A phenylalanine on a helix of an acyl carrier protein from Bacteroidia lay at the centre of the site, ringed by hydrophobic side chains from both halves of an antibody Fv. All the structures and binding effects described here were computed, and none was measured in an experiment.

Target: MKYIENKFSRIFRYMGIFDHEIYSKASFKKDYEFNDFQFACLVFYIEKYFNVNISPEDYIHLDTVENTIEFVHCKLK

Starting Fv: VH: EVQLVQSGAEVKKPGESLKISCKGSGYTLTLDYVHWVRQAPGQRLEWMGSIDAEFSNPAYNQKFKDRFVFSLDTSVSTAYLQISSLKAEDTAVYYCARVKLLGLGYWGQGTTVTVSS VL: DIQMTQSPSSVSASVGDRVTITCSASQGISSFLNWYQQKPGKAPKLLIYHASYLQSGVPSRFSGSGSGTDFTLTISSLQPEDFATYYCQYFKLKNNTFGGGTKLEIK

Predicted structure:
């Protein structure tokens, strides 16, 4: 869905990940080397821009770009 | 730097209303939320809720869903807390605060509200 | 909703002492926990955010640790200016809860 993908592209730019560095299988921890602070920022940006709440028990699903986009897509339905 | 200046102390009677202002200056943050926190005399800090300054989207602590309204006037960089039908138990210091990184790093000086007959 | 239980409610200590304050969440909150210092008549001051990150300008004698449900604030060598009330906070942009506070008093 282009609406969700466009918002994620903006969030990733805030996180210092430019469009040419984004790919579906990329792991935030392993490929982008996010620490705990950067992951928390990602969660806050997602919650703000999609107007959702993500409980800590769901953070395991936010491991890769594609899984994170899918999680948000399911949350918005 | 970022400063939050709140309106002055209020002395009110039960049943009256008031509106506290919180004027910001400095730069706009990407996580631009205004939080409201109250502290009754001798009591703990109590989170009342927040409002997203970009989208004007409030979120209230369930305890404060009635009689408390958050609003914004972006033309003067000011957030408002409106309290209607004041009760004696609303006597407290009311703070506005804004996000710095992952915490409330910017605080107003507080507005003392006294509600007595 | 998530409840934050802070202990002790007060502590008496001397300058130079090591002081430890604890905070427990009613359910897992990952590391979304902050620590604040408040002196009488003043607004709270953010000390530590996201469990263990020291806010700019806060002395290095302050440290935070923990994840999940149990968190600790430590002052390694107490100074006269550290006598205040300390609050933990579960913090999210749309939902947060303060602990009950710990009053740190001079012995």

Antibody residues are marked VH or VL and numbered sequentially along each chain; unmarked residues belong to the target. The central phenylalanine, F44, met VH L31, VH L102, VL F32 and the VL CDR3 loop. To one side, F37 lay against VH CDR3 and VL CDR2. To the other, E47, K48 and N51 offered charged and polar groups. Each round mutated the incumbent, the best design so far, and was compared with it.

Round 1 made VH L101->P in CDR3, and predicted affinity was higher. Proline rested against F37 as leucine had. VL Y53 gained a hydrogen bond to the F37 backbone, while VH L102 lost contact with A40. Proline restricts the backbone and may have steadied the loop in a useful shape. This design became the incumbent.

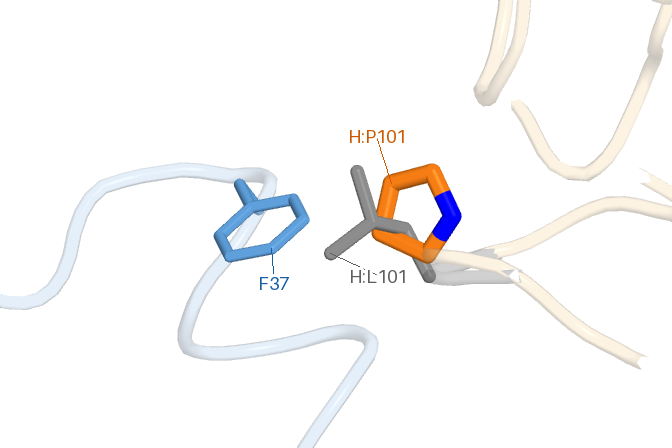
VH L101->P beside F37, with the old side chain gray, the new one orange and target residues blue. In every panel, a dashed line is a polar contact in that particular model; the text counts only contacts that most of the models share.

In round 2, VH T30->I + VL K92->L sharply reduced predicted binding, and no reliable pose emerged. VH T30 had only grazed the target, but VL K92, in CDR3, had lain against F44, formed a salt bridge with E47 and hydrogen-bonded to Y59 and the I54 backbone. Leucine can make none of those polar bonds, so it was the likelier cause.

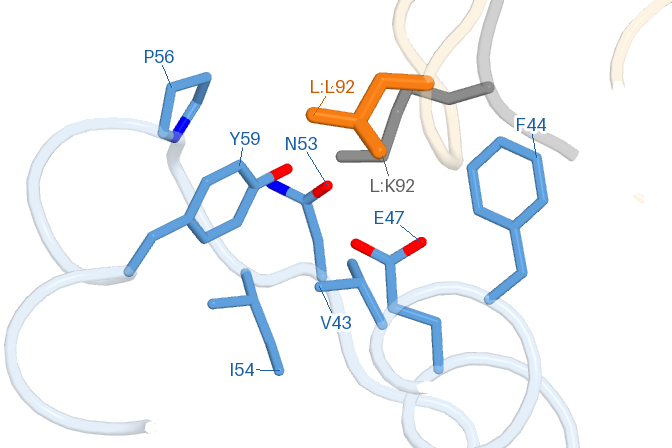
VL K92->L, overlaid on the earlier pose, near F44, E47, I54 and Y59.

VH Y33->K + VH D52->L, in round 3, was predicted to destabilize the complex severely, leaving its arrangement uncertain. Both positions had faced K48, the CDR1 tyrosine through packing and the CDR2 aspartate through a salt bridge. Removing a negative charge and adding a positive one probably made this pocket inhospitable to the target's lysine.

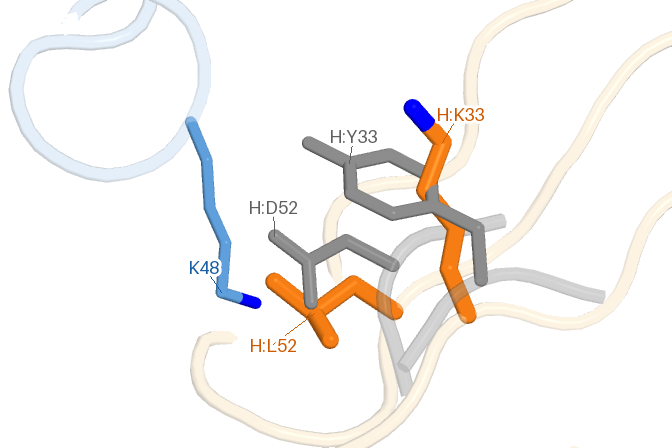
VH Y33->K + VH D52->L, overlaid on the earlier pose, around K48.

Round 4 tried VL F32->I + VL F91->W. Predicted affinity was much lower, with no dependable model of the complex. Both phenylalanines had pressed on F44, and VL F32 had also reached A40, V43 and Y59. Branched isoleucine or bulky tryptophan may have spoiled that fit.

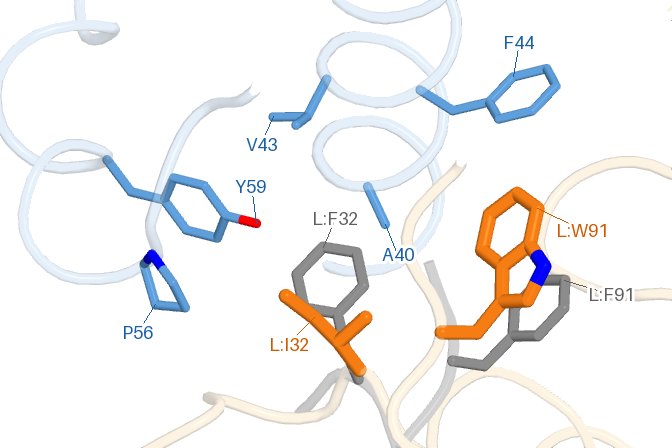
VL F32->I + VL F91->W near A40, V43, F44 and Y59.

With VL G28->N + VL K94->L in round 5, predicted binding fell steeply and the Fv could not be placed with confidence. The CDR1 glycine had merely brushed P56. The CDR3 lysine had donated hydrogen bonds to N51 and the E47 backbone, which a leucine side chain cannot do, although losing glycine's flexibility may also have mattered.

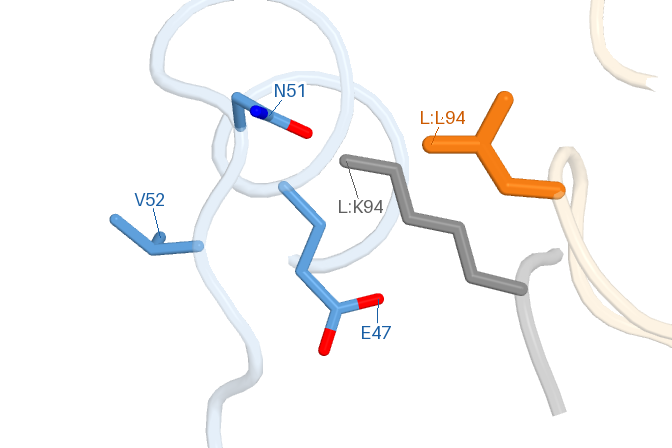
VL K94->L near E47, N51 and V52.

Round 6 made VL K94->R alone, and predicted binding was essentially unchanged. Arginine kept the positive charge and the bond to N51 but not the bond to the E47 backbone, while VH L102 picked up C41. The incumbent kept its lysine.

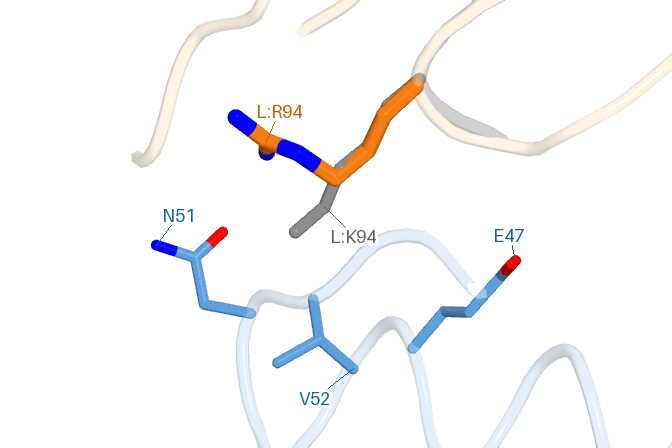
VL K94->R near E47, N51 and V52.

For VH E54->Q + VL H50->W in round 7, predicted affinity was far lower and the pose unresolved. VH E54 had paired with K48 and hydrogen-bonded to Y49, and VL H50 had sat against D36 and A40. Neutral glutamine forfeits the salt bridge, and tryptophan may have crowded the helix; either could explain the loss.

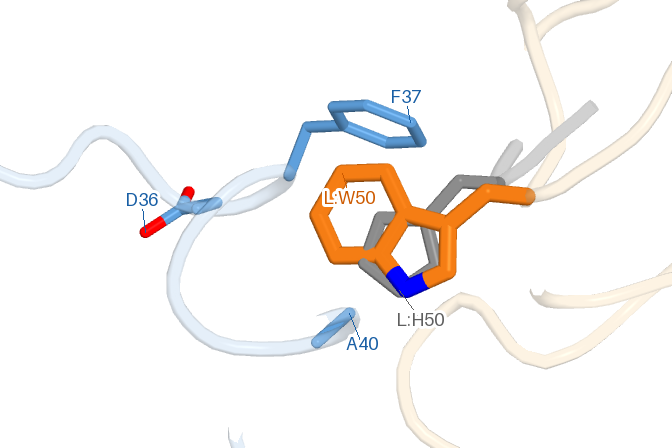
VL H50->W beside D36, F37 and A40.

Round 8 combined VH Y33->F + VH S56->G + VL K94->R and was predicted to stabilize the complex. VH F33 lay along K48 just as tyrosine had, suggesting that the hydroxyl was dispensable. VH position 56, in CDR2, made no lasting contact before or after. VL R94 now hydrogen-bonded to the backbones of E47 and K48, and both bonded to and leaned on N51. Since arginine alone had been neutral, the gain presumably needed at least one VH mutation. All three were carried forward.

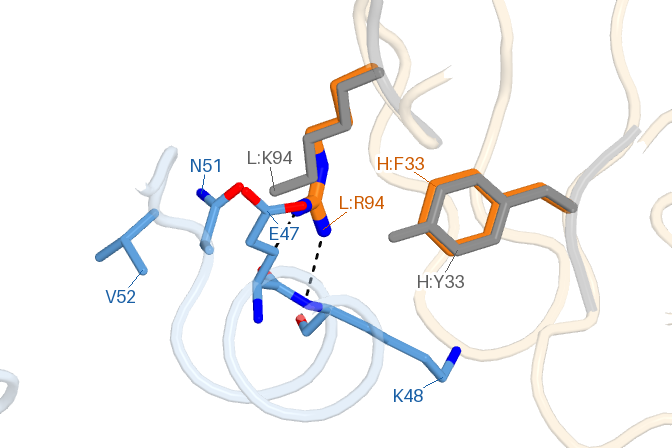
VL K94->R + VH Y33->F with E47, K48, N51 and V52.

In round 9, VH L31->F + VL R94->L greatly reduced predicted binding and yielded no trustworthy pose. VH L31, in CDR1, had contacted F44 and Y45, and a larger ring might or might not fit there. Leucine at VL position 94 again removed the donors that had engaged N51 and the neighbouring backbone, making it the stronger suspect.

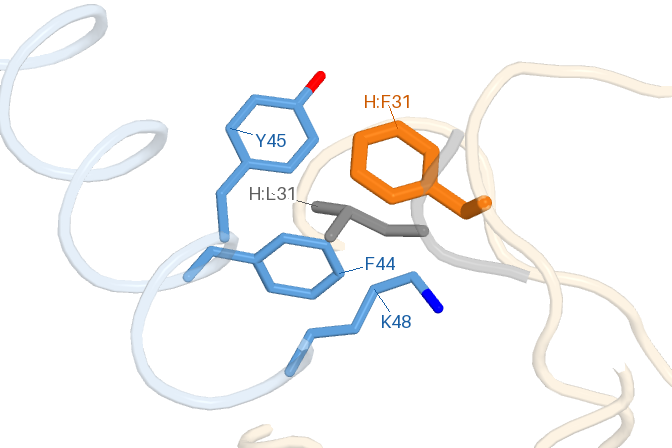
VH L31->F near F44, Y45 and K48.

VL Y53->G, in round 10, left predicted affinity about the same. The CDR2 tyrosine had packed against F37 and bonded to its backbone, whereas glycine scarcely reached it, and VH P101 lost F37 too. New contacts may have compensated: VL H50 with F37, VH L102 with A40 and VH T30 with Y14. The incumbent was retained.

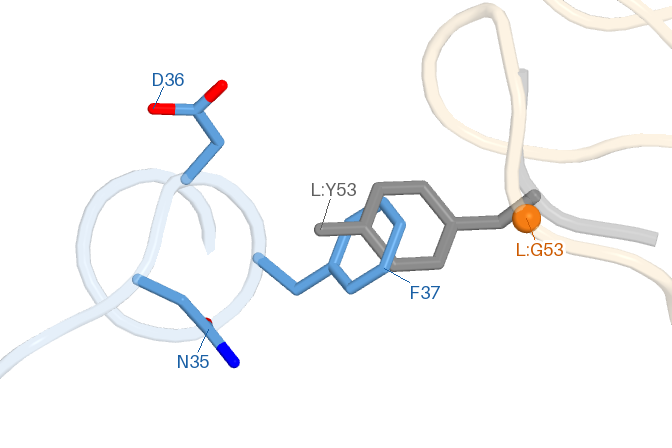
VL Y53->G beside N35, D36 and F37.

Round 11 introduced VL K92->G + VL R94->K, which was predicted to destabilize the complex strongly and gave no credible pose. Lysine had served at VL position 94 before, so suspicion fell on the glycine. It removed the packing on F44, the salt bridge to E47 and the bond to the I54 backbone.

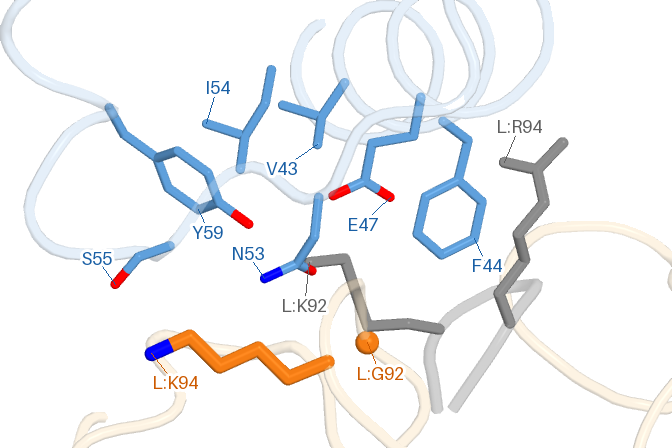
VL K92->G + VL R94->K, overlaid on the earlier pose, near F44, E47 and I54.

Round 12 paired VH L31->F + VH N57->R, and predicted binding improved. The phenylalanine kept F44 and Y45 and extended to C41. In CDR2, the long arginine settled against N51, which asparagine had hardly reached. VH T30 lost a hydrogen bond to Y45. The shares of the two mutations could not be separated, but the ring evidently could fit, which pointed further to VL L94 in round 9. Both entered the incumbent.

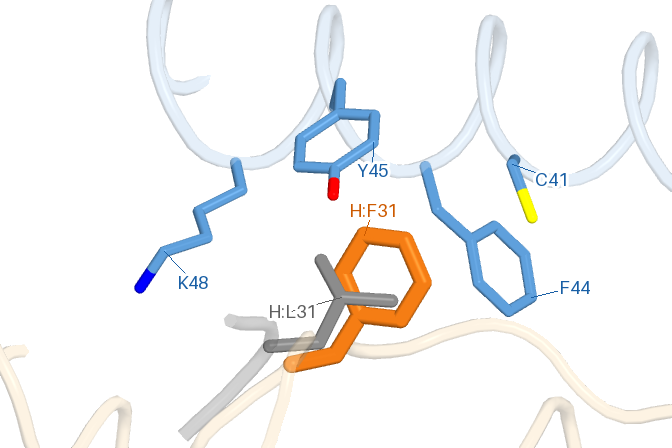
VH L31->F with C41, F44, Y45 and K48.

After VL R94->Q in round 13, predicted affinity was much lower. Glutamine still bonded to N51 but lost the packing there and the bonds to the E47 and K48 backbones. Elsewhere, VH E54 gained packing on Y49 and VH T30 left Y45. Backbone carbonyls near the end of a helix attract positive groups, which may be why lysine and arginine suited this position and a shorter, neutral donor did not.

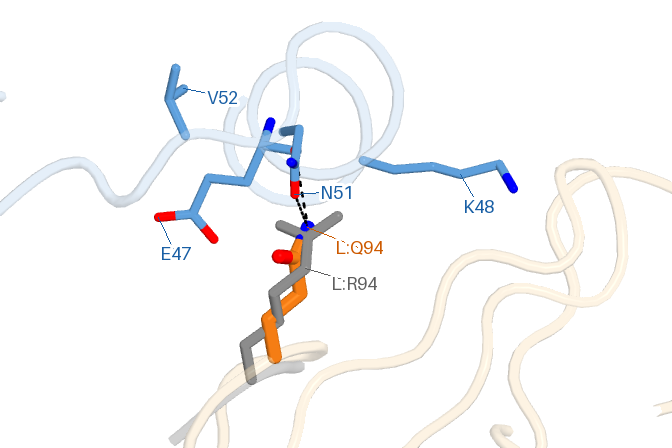
VL R94->Q near E47, K48, N51 and V52.

Round 14 tested VL F32->L in CDR1, with no appreciable change in predicted binding. Leucine held F44 and Y59 but gave up A40 and V43. Other contacts shifted: VL H50 exchanged A40 for a bond to the D36 backbone, and VL K92 exchanged F44 for a bond to N53. An aromatic ring thus seemed unnecessary here, though the incumbent kept it.

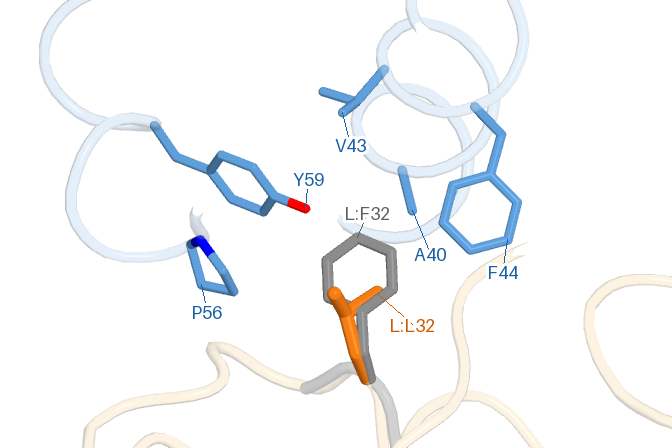
VL F32->L near A40, V43, F44 and Y59.

VL Y53->K + VL Y90->V, in round 15, lowered predicted affinity drastically, and the pose was indeterminate. Since glycine had been tolerated at VL position 53, losing the tyrosine's hold on F37 was an unlikely explanation by itself. A charge beside F37 may have been costly, or VL Y90, which only skimmed P56, may have supported CDR3.

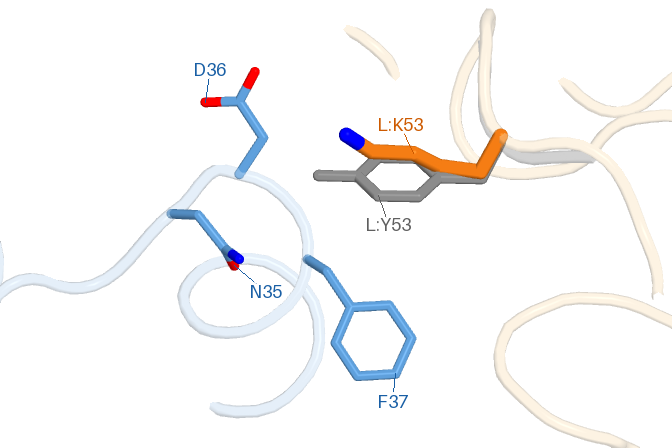
VL Y53->K, overlaid on the earlier pose, beside N35, D36 and F37.

Round 16 made VL L93->N in CDR3 and was predicted to destabilize the complex markedly. Asparagine still touched F44, but VH F31 left C41 and F44 for Y14, K48 and Y49, and VH T30 lost Y45. A polar amide beside the central ring apparently unsettled the hydrophobic cluster across both chains. The mutation was discarded.

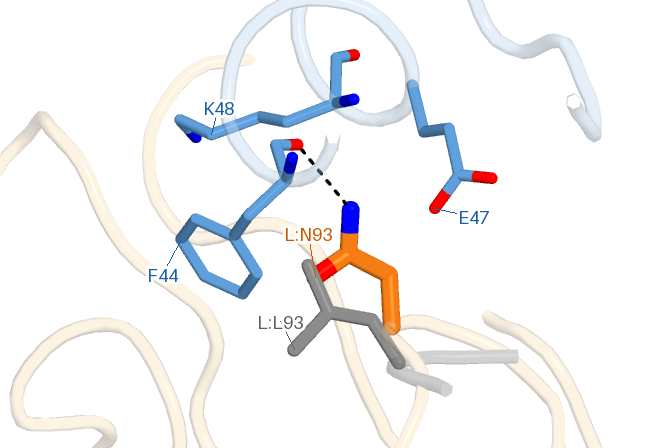
VL L93->N near F44, E47 and K48.

In round 17, VH A53->L + VH R57->N + VL R94->L left predicted binding heavily reduced, without a convincing pose. VH A53 had made no persistent contact, but both arginines had engaged N51. Losing them, along with the backbone bonds of VL R94, plausibly released that edge of the site.

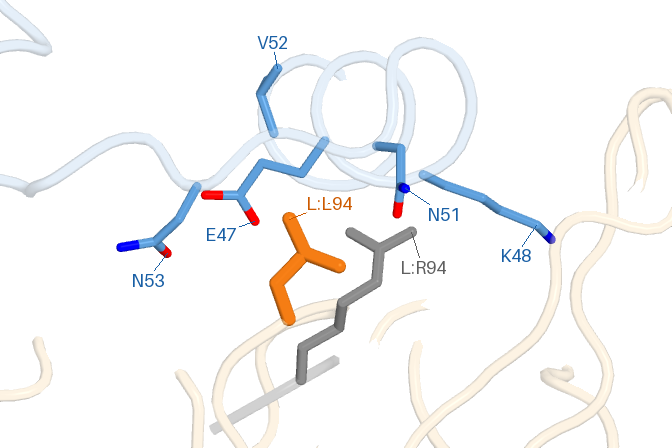
VL R94->L near E47, K48 and N51.

The round 12 design was the best overall, with a confidently modelled interface and far higher predicted affinity than the starting Fv. It carried VH L31->F + VH Y33->F + VH S56->G + VH N57->R + VH L101->P + VL K94->R.

Final Fv: VH: EVQLVQSGAEVKKPGESLKISCKGSGYTLTFDFVHWVRQAPGQRLEWMGSIDAEFGRPAYNQKFKDRFVFSLDTSVSTAYLQISSLKAEDTAVYYCARVKPLGLGYWGQGTTVTVSS VL: DIQMTQSPSSVSASVGDRVTITCSASQGISSFLNWYQQKPGKAPKLLIYHASYLQSGVPSRFSGSGSGTDFTLTISSLQPEDFATYYCQYFKLRNNTFGGGTKLEIK

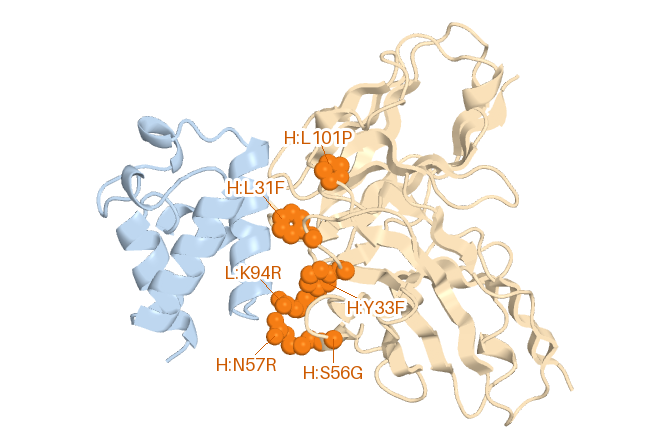
The final complex, with the target pale blue, the Fv pale orange and the mutated side chains as orange spheres.

The predictions favored a hydrophobic collar around F44, built from VH F31, VH L102, VL F91, VL L93 and either phenylalanine or leucine at VL position 32. Beside F37 they favored proline at VH position 101, while VL Y53 was dispensable. At the polar edge they favored a long, positively charged side chain at VL position 94, reaching N51 and the nearby backbone. On evidence from combined mutations only, they also favored VL K92 opposite E47, VH R57 against N51, and acidic VH D52 and VH E54 with an aromatic VH residue 33 around K48. The clearest things to avoid were a polar substitute for VL L93 and a neutral one for VL R94, followed by any change that broke the salt bridges to E47 or K48.